# A helical minibinder against a putative 3-methyladenine DNA glycosylase

A proline stands at the start of a short helix on this bacterial protein, a putative 3-methyladenine DNA glycosylase. Its nonpolar ring lies between charged neighbours, arginine on one side and aspartate on the other, in a site built from loops, strands and helices.

Target sequence: MAVRRLRRSFFARHSVAVAPELLGLVLLKDGVGGPIIEAEAYHEEEPSCHAHGGRTARNQSLFLRGGHLYVYRIHRSLCANVSTGPPGSGQGVLVRALLPTDGRDRIARRRGGRPERIWTDGPGKVCQALAISLDDDGQDLLSPGGVRLVDRGHRPRPDDVEVGPRVGISRAVDLPWRFLWHPPRPLGAPRT

Starting binder, 63 residues: DDEEDFKEARRIIDELENEPMSPREFRKQLGKALVYISRLAYDNPDNEEIQEAYEILLKLIDR

A model of the two together, with the target as the first chain:
């Protein structure tokens, strides 16, 4: 499998262009994580994005140049996002789900003994599984250590990617900026 | 396979430019075209046909 080095320019594009390309990239913290299978794009020009009303102390990481982590709390859960675009532009991609391929014993403990199929199939679950906290906000995802994105050569077939409306929002509900990869089982197996 | 993915992205771009559709369907087809082409565009920065098609899609996002 071909492995590419992720560069800042990969993330410097519009969130809607970056979101489908995050599918298959591996999100890791301390060796725990796996390939992203569901991602949603948000942009300051539309009302569901936290940046729509402008930069605040709470959302400032979303305005960092592409490739930084933006972590926010909603109720009792955390959501992890990848900043996109040039510095000063408030846009990014929510990581909604991943396959739990690395550090599975730690994921099992953090997910409280729940069945594997529901360990990491939601954004709060992703953060709980990887132990992503508010202290990770602003992390450069291209730097060694901390929370990282790496390319291990998982290449979603376009036919395996569903495009549709985003989940759990109350504004701009008709924008279809949710990208869901249905990988074969196991990863890399051809579909018949 | 890269050729087939590019052909599919081009087909969708032609629909976006030439066929009437609702704003919701327009954006859904735009998203699907990006699924086919965004990796190709990143991996092939010197391919003028791929880059031109990708730039068309990027401009349509802002519509």
């Amino acid at each position: 499998m071909a492995v590419r080095r992720l560069r800042r320019s990969f993330f410097a594009r519009h969130s809607v262009a970056v979101a489908p390309e995050l599918l298959g990239l591996v999100l890791l913290k301390d060796g725990v994580g796996g390939p992203i299978i569901e991602a949603e794009a948000y942009h300051e020009e539309e009302p569901s994005c936290h940046a729509h009303g402008g930069r605040t102390a709470r959302n400032q990481s979303l305005f960092l140049r592409g490739g930084h982590l933006y972590v926010y709390r909603i109720h009792r859960s955390l959501c992890a996002n990848v900043s996109t675009g040039p510095p000063g532009s408030g846009q990014g991609v929510l990581v909604r789900a991943l396959l739990p391929t690395d550090g599975r014993d730690r994921i099992a403990r953090r997910r409280g003994g729940r069945p594997e199929r529901i360990w990491t199939d939601g954004p709060g679950k992703v953060c709980q599984a990887l132990a992503i906290s508010l202290d990770d906000d602003g992390q450069d995802l291209l730097s060694p250590g901390g929370v990282r994105l790496v390319d291990r050569g998982h290449r979603p077939r376009p036919d395996d990617v569903e495009v549709g409306p985003r989940v759990g929002i109350s504004r701009a509900v008709d924008l279809p900026w949710r990208f869901l990869w249905h990988p074969p089982r196991p990863l890399g197996a051809p579909r018949t | 396979d890269d050729e087939e993915d590019f052909k599919e992205a081009r087909r969708i771009i032609d629909e976006l430019e030439n066929e009437p559709m609702s704003p919701r369907e327009f954006r859904k087809q735009l998203g699907k075209a990006l699924v086919y082409i965004s990796r190709l565009a990143y991996d092939n920065p010197d391919n003028e046909e791929i880059q031109e098609a990708y730039e068309i899609l990027l401009k349509l996002i802002d519509r």

That proline is the target's Pro158, and the binder's second helix lies across it and the nearby Val161, Val163 and Phe179. The loop that follows in the binder faces the target's Arg4, Phe10, Glu21 and Arg155, while the third helix meets Arg13, His14 and Val16.

All structures and binding changes described here come from computation, with no laboratory measurement. Each step makes replacements in the binder and compares the variant with the template, the best design so far. Only an improvement replaces the template.

## Step 1: D5E + Y36F + Y42N

The predicted effect of D5E + Y36F + Y42N is that binding gets much weaker. In the template, Asp5 and Tyr36 flank the target's Pro158, and Tyr36 hydrogen bonds to Asp159. Tyr42 rests against the target's Arg4 and Phe10 and bonds to the backbone of Arg7. The variant, which cannot be placed reliably, gives up both hydroxyls and one ring, and any of these losses may matter.

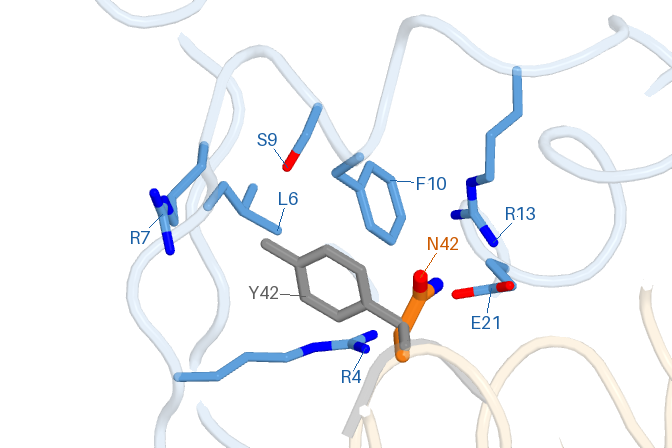
Y42N near the target's Arg4, Arg7 and Phe10, laid onto the template's pose, with the old side chain gray, the new one orange and target residues blue. Here and below, any dashes link polar atoms that lie close in one sampled model; a bond that most other predictions lack is treated as absent in the text.

## Step 2: S38A + I61Y

The S38A + I61Y variant's predicted grip on the target is far looser than before. Ser38 originally touches the target's Glu21, and Ile61 fits against His14 and Val16. Tyrosine may be too bulky for the latter spot, but no dependable pose emerges to test this.

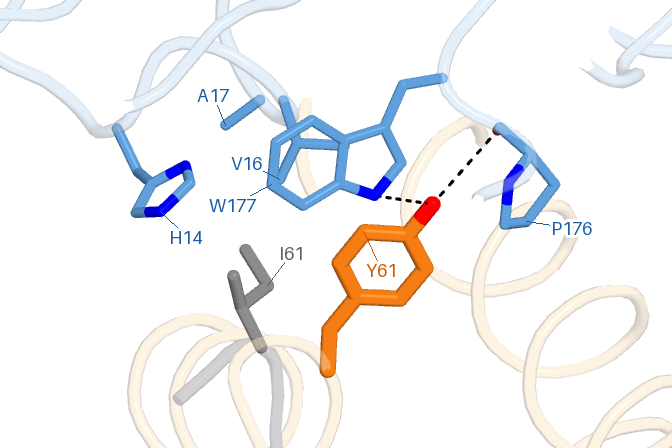
I61Y beside the target's His14, Val16 and Ala17.

## Step 3: D5F + R27L + I61T

Due to D5F + R27L + I61T, the modelled interaction is severely undermined. The template's Arg27 stretches along the target's Leu175, Pro176 and Trp177. Leucine has less reach, threonine brings a hydroxyl near Val16, and phenylalanine adds bulk by Pro158. With the binder's placement uncertain, these effects cannot be separated.

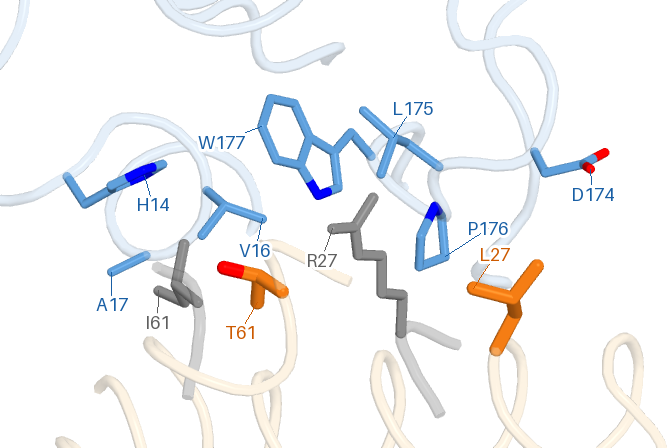
R27L and I61T with the target's His14, Val16, Leu175, Pro176 and Trp177.

## Step 4: R27H + R39Y

The computed outcome of R27H + R39Y for engagement of the target is a large loss. His27 keeps the target's Leu175 and Pro176 but lets go of Trp177. Tyr39 removes a positive charge from beside the target's Arg155 and lies against that residue and Pro156, while the binder's Asp43 gains a salt bridge to Arg155. These mostly agreeable contacts do not explain the loss.

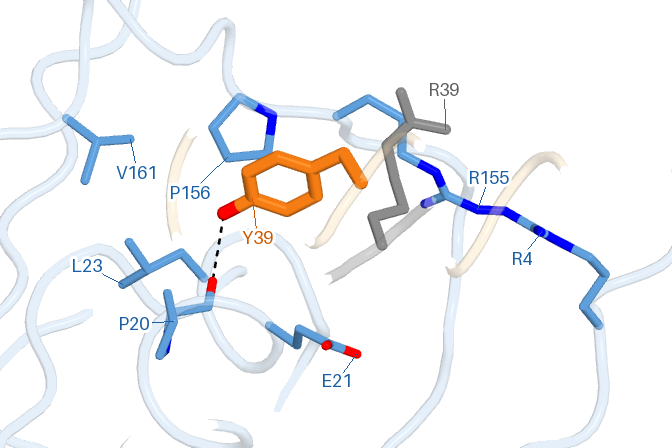
R39Y among the target's Glu21, Arg155 and Pro156.

## Step 5: D43N + Y54D

The D43N + Y54D variant loses much of its predicted affinity and has no well-defined pose. Asn43 lacks the charge with which Asp43 pairs with the target's Arg4. Tyr54 both leans on and hydrogen bonds to the target's Arg13, and aspartate, despite its complementary charge, may be too short to substitute.

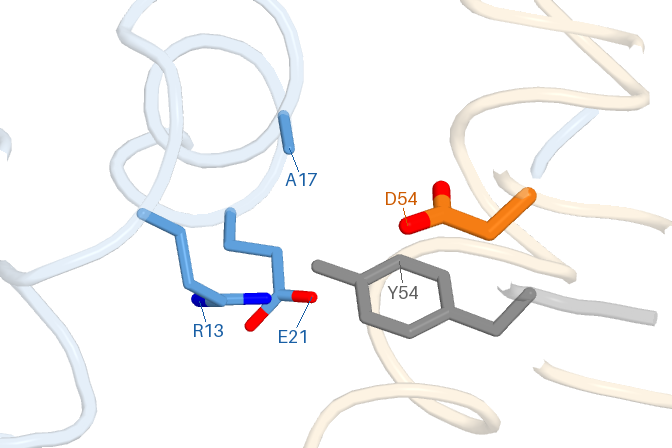
Y54D near the target's Arg13, Ala17 and Glu21.

## Step 6: Y42F + I61F + D62N

The predicted effect of Y42F + I61F + D62N is that binding gets much weaker. Phe42 spreads over the target's N-terminal residues, Phe10 and Arg13, but loses the bond to the Arg7 backbone. Phe61 trades the target's His14 for Pro176, and Asn62 hydrogen bonds to His14. The whole binder shifts, drawing Asp5 off Pro158 and Arg27 off Leu175 and Trp177. New contacts, including a salt bridge from Arg39 to the target's Glu21, apparently fail to compensate.

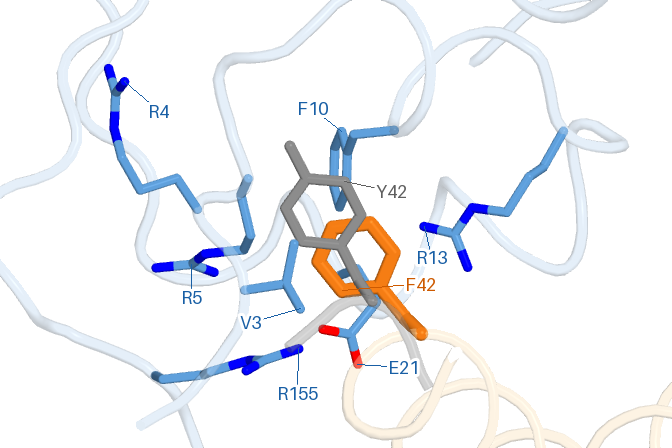
Y42F with the target's Val3, Arg4, Arg5, Phe10 and Arg13.

## Step 7: G31L + Y36F

The G31L + Y36F variant's grip is predicted to be far looser, and its position is unresolved. Gly31, in the second helix, only grazes the target's Val163, Trp177 and Phe179. Leucine suits their chemistry but may need more room than exists. Phe36 also lacks the hydroxyl that bonds to the target's Asp159.

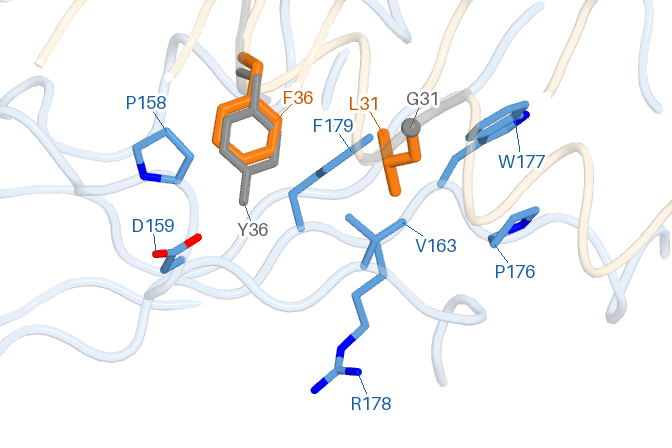
G31L and Y36F, laid onto the template's pose, near the target's Pro158, Asp159, Trp177 and Phe179.

## Step 8: S38R + Y42N

Due to S38R + Y42N, the computed interaction is badly undermined, leaving no trustworthy arrangement. Arginine could in principle pair with the target's Glu21, but it is far larger than the serine that sits there. Asn42 again removes the ring from Phe10, a plausible cost shared with step 1.

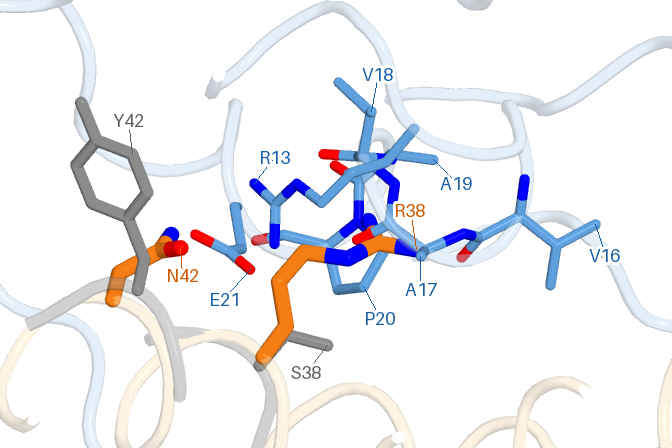
Y42N and S38R, laid onto the template's pose, near the target's Arg13, Pro20 and Glu21.

## Step 9: V35A + Y42H + D43A

For engagement of the target, the predicted outcome of V35A + Y42H + D43A is a heavy loss. Val35 nestles among the target's Pro158, Val161 and Phe179, where alanine would leave a gap. His42 shortens the aromatic side chain, and Ala43 cannot pair with the target's Arg4. No reliable structure shows which matters most.

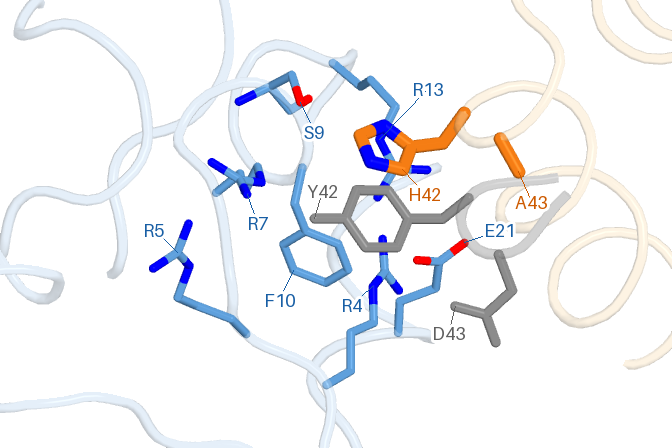
Y42H and D43A beside the target's Arg4, Arg7 and Phe10.

## Step 10: R27S + L30Y + K32E

The R27S + L30Y + K32E variant is expected to lose affinity sharply, and it finds no settled position. Ser27 offers little surface to the target's Leu175 and Pro176. Tyr30 enlarges a leucine that just brushes Trp177, and Glu32 reverses the charge of a lysine lying against Val163. Lost nonpolar contact is one possible cause.

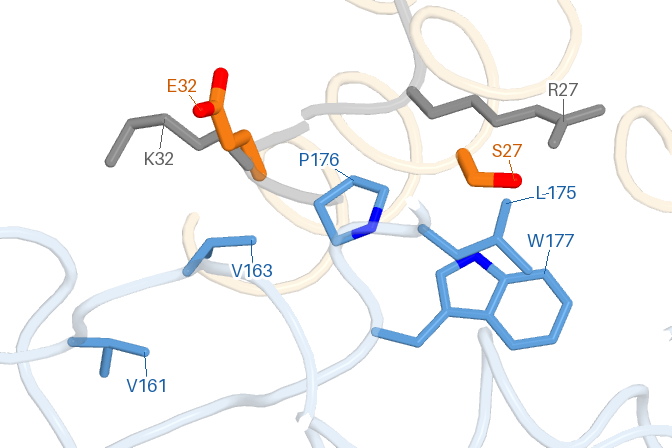
R27S and K32E with the target's Val163, Leu175, Pro176 and Trp177.

## Step 11: L34H + Y36T

The expected effect of L34H + Y36T is that binding weakens greatly. Leu34 covers the target's Val16 and Tyr36 covers Pro158. Both nonpolar patches would now face more polar partners, and threonine is a poor helix former, which may be why the variant cannot be positioned with confidence.

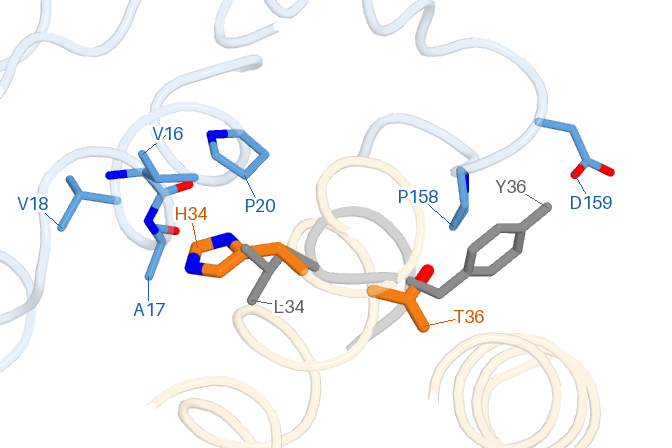
L34H and Y36T, laid onto the template's pose, near the target's Val16, Pro158 and Asp159.

## Step 12: D5Y + G31A

The D5Y + G31A variant's modelled grip is tighter than before. Tyr5, in the first helix, keeps the contact with the target's Pro158 and offers it an aromatic face. Ala31 settles against Trp177 and Phe179, which glycine scarcely reached. A methyl group probably fits where leucine is too large, and alanine also favors a helix.

Elsewhere, the binder's Tyr54 gains the target's Ala17, and Tyr42 leaves Arg4. Neither replacement can be credited alone, and both enter the template.

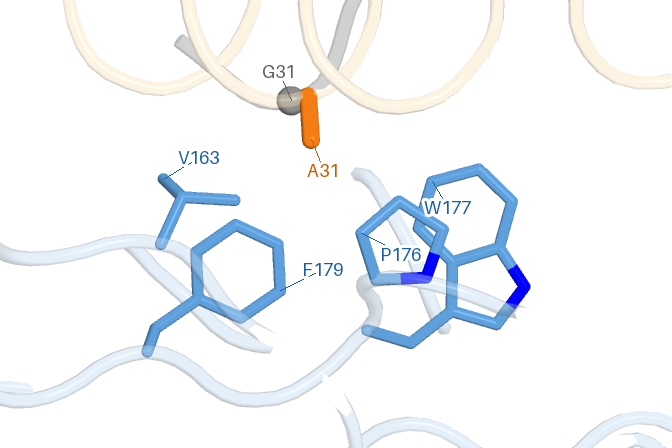
G31A facing the target's Val163, Trp177 and Phe179.

## Step 13: R27E + V35A + Y36F

Due to R27E + V35A + Y36F, the predicted interaction is strongly undermined, and the pose becomes uncertain. Glu27 brings a negative charge to the target's Leu175 and Pro176, not far from Asp174. Ala35 again withdraws bulk from Val161 and Phe179, and Phe36 drops the hydroxyl near Asp159. Their individual costs are unknown.

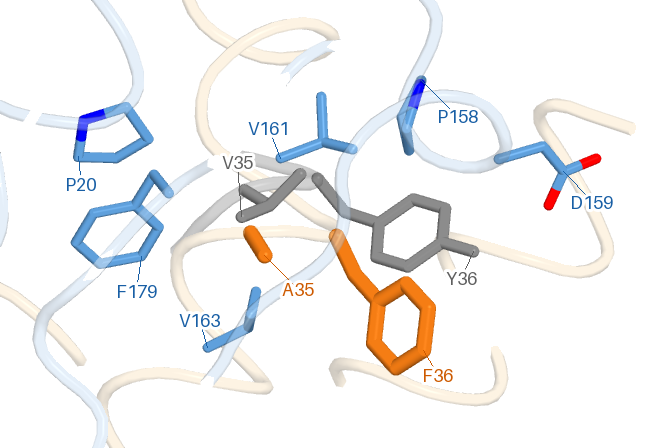
V35A and Y36F near the target's Pro158, Asp159, Val161 and Phe179.

## Step 14: R27H + S38A + R39Y

The computed outcome of R27H + S38A + R39Y for engagement of the target is an improvement. In the template, Arg39 forms a salt bridge with the target's Asp151 but sits close to the like charge of Arg155. Tyr39 instead lodges among Phe10, Glu21, Leu25, Arg155 and Pro156. It retains a main-chain bond to Glu21 and adds hydrogen bonds to the backbone of Glu21 and Leu23.

Ala38 only skims the target's Pro20 and Glu21, and His27 holds Leu175 and Pro176. Tyr5 gains a hydrogen bond to the target's Arg157, while contacts from Ala31 to Trp177, Lys32 to Val163 and Tyr36 to Asp159 lapse.

R27H + R39Y fares poorly in step 4, so context matters: Ala38, the inherited Tyr5 and Ala31, or their combination may let Tyr39 seat more deeply. All three replacements join the template.

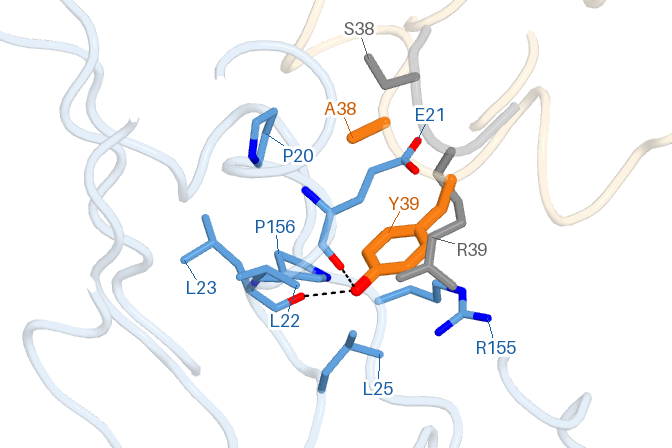
R39Y and S38A with the target's Glu21, Leu23, Leu25, Arg155 and Pro156.

## Step 15: H27R + I61A

The H27R + I61A variant suffers a large drop in predicted affinity. Arg27 touches the same target residues as histidine, whereas Ala61 keeps His14 but loses Val16. The binder's Tyr39 slides toward Arg157 and Pro158, giving up Phe10 and its bonds to Glu21. The lost Val16 contact is a reasonable suspect, though it is not isolated.

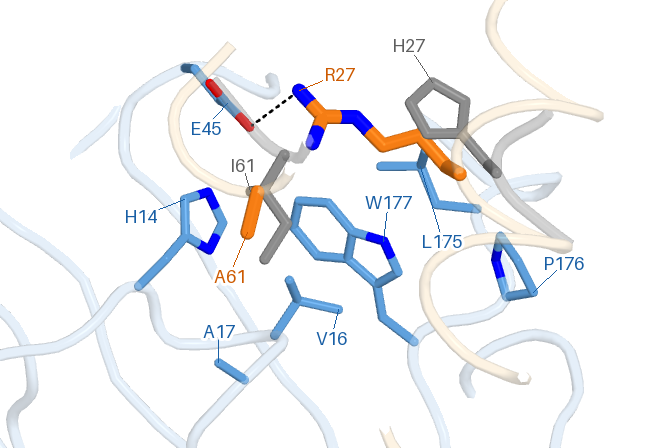
H27R and I61A with the target's His14, Val16, Leu175 and Pro176.

## Step 16: D43F + L58H

The predicted effect of D43F + L58H is that binding gets neither stronger nor weaker. Phe43 exchanges a salt bridge with the target's Arg155 for contact with Met1, Arg155 and Arg191. His58, replacing a third-helix leucine that hardly reaches Ala17, touches that residue and hydrogen bonds to the target's Arg13. The binder's Asp2 pairs with Arg191 and Lys28 bonds to the Val163 backbone, but Tyr39 loses Phe10 and its bonds to Glu21. Gains and losses seem to cancel, and the template stands.

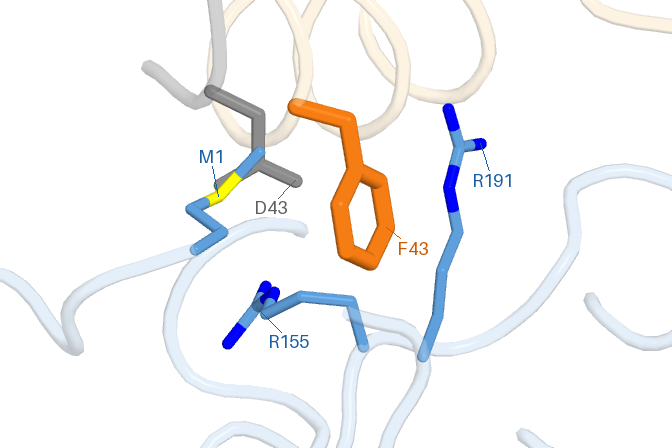
D43F with the target's Met1, Arg155 and Arg191, the old binder laid onto the new pose.

## Step 17: Q29N + D43F

The Q29N + D43F variant's expected grip is no tighter or looser than before. Position 29 makes no lasting contact in either form. Phe43 again lies against the target's Arg155 and Arg191, Asp2 pairs with Arg191, and Tyr39 sheds the same contacts as in step 16. This trade therefore probably belongs to D43F, which is not retained.

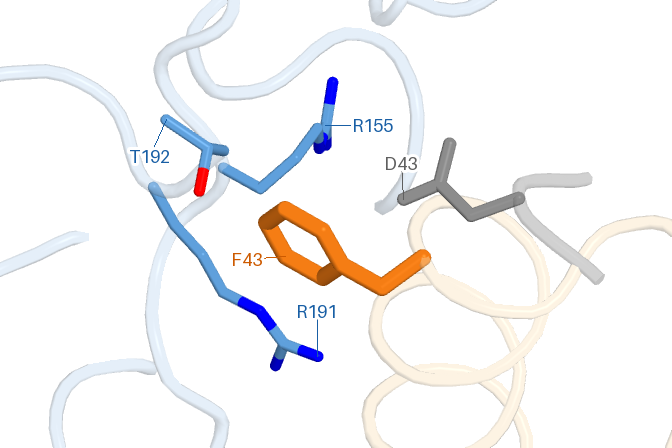
D43F with the target's Arg155, Arg191 and Thr192, the old binder laid onto the new pose.

## Step 18: Y36H + D62Y

With Y36H + D62Y, the modelled interaction is essentially undisturbed. His36 rests on the target's Pro158 as tyrosine does, and Tyr62 meets His14, which aspartate merely brushes. The tyrosine hydroxyl at position 36 thus appears dispensable in this template, which stays unchanged.

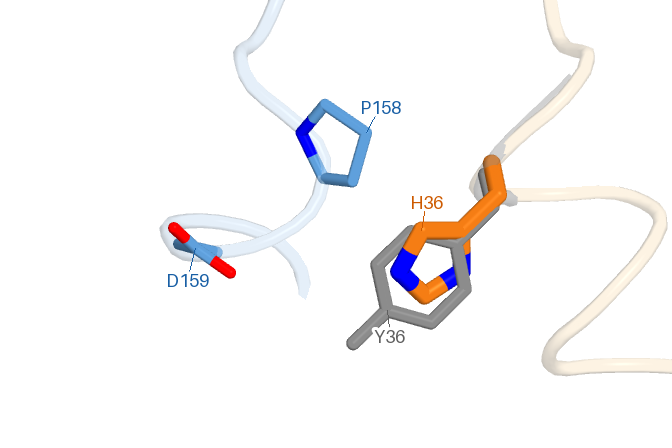
Y36H beside the target's Pro158 and Asp159.

## The final design

The best design is the one from step 14, carrying D5Y + R27H + G31A + S38A + R39Y. It is predicted to bind far better than the starting binder, with a confidently modelled interface.

Final binder: DDEEYFKEARRIIDELENEPMSPREFHKQLAKALVYIAYLAYDNPDNEEIQEAYEILLKLIDR

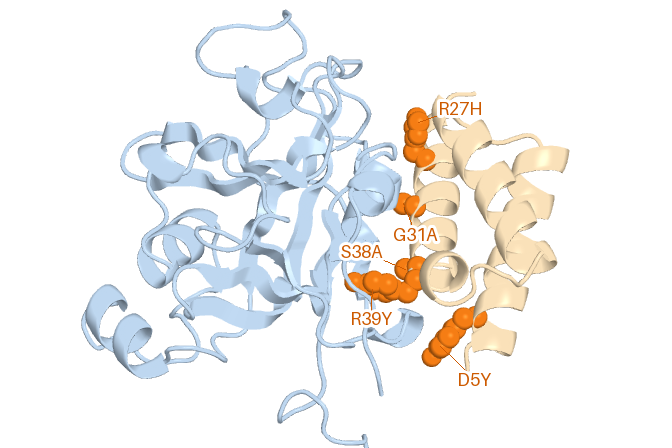
The final complex, with the target pale blue, the binder pale orange and side chains that differ from the start as orange spheres.

## What this target favors

The predictions favor a snug nonpolar face on the binder's second helix: a small Ala31 against the target's Phe179, Leu34 against Val16 and Ala17, and Val35 among Pro158, Val161 and Phe179. Rings at binder positions 5 and 36 flank Pro158, with Tyr5 also bonding to Arg157 and Asp159 in the final model. His27 covers the target's Leu175 and Pro176, and Arg24 pairs with Asp174.

In the binder's loop, they favor Tyr39 reaching the target's Glu21 and Leu23 backbone, provided it comes with Ala38, Tyr5 and Ala31 or some part of that set. Tyr42 stays against the target's Phe10, and position 43 accepts either aspartate or phenylalanine beside Arg155. On the third helix, Tyr54 engages the target's Arg13 and Ile61 meets His14 and Val16.

The predictions argue against a large side chain at binder position 31, shrinking Val35, putting small or polar residues in place of Leu34 or Tyr54, and exchanging Tyr42 or Ile61. Every such change comes with other replacements, so these warnings describe patterns and do not establish individual causes.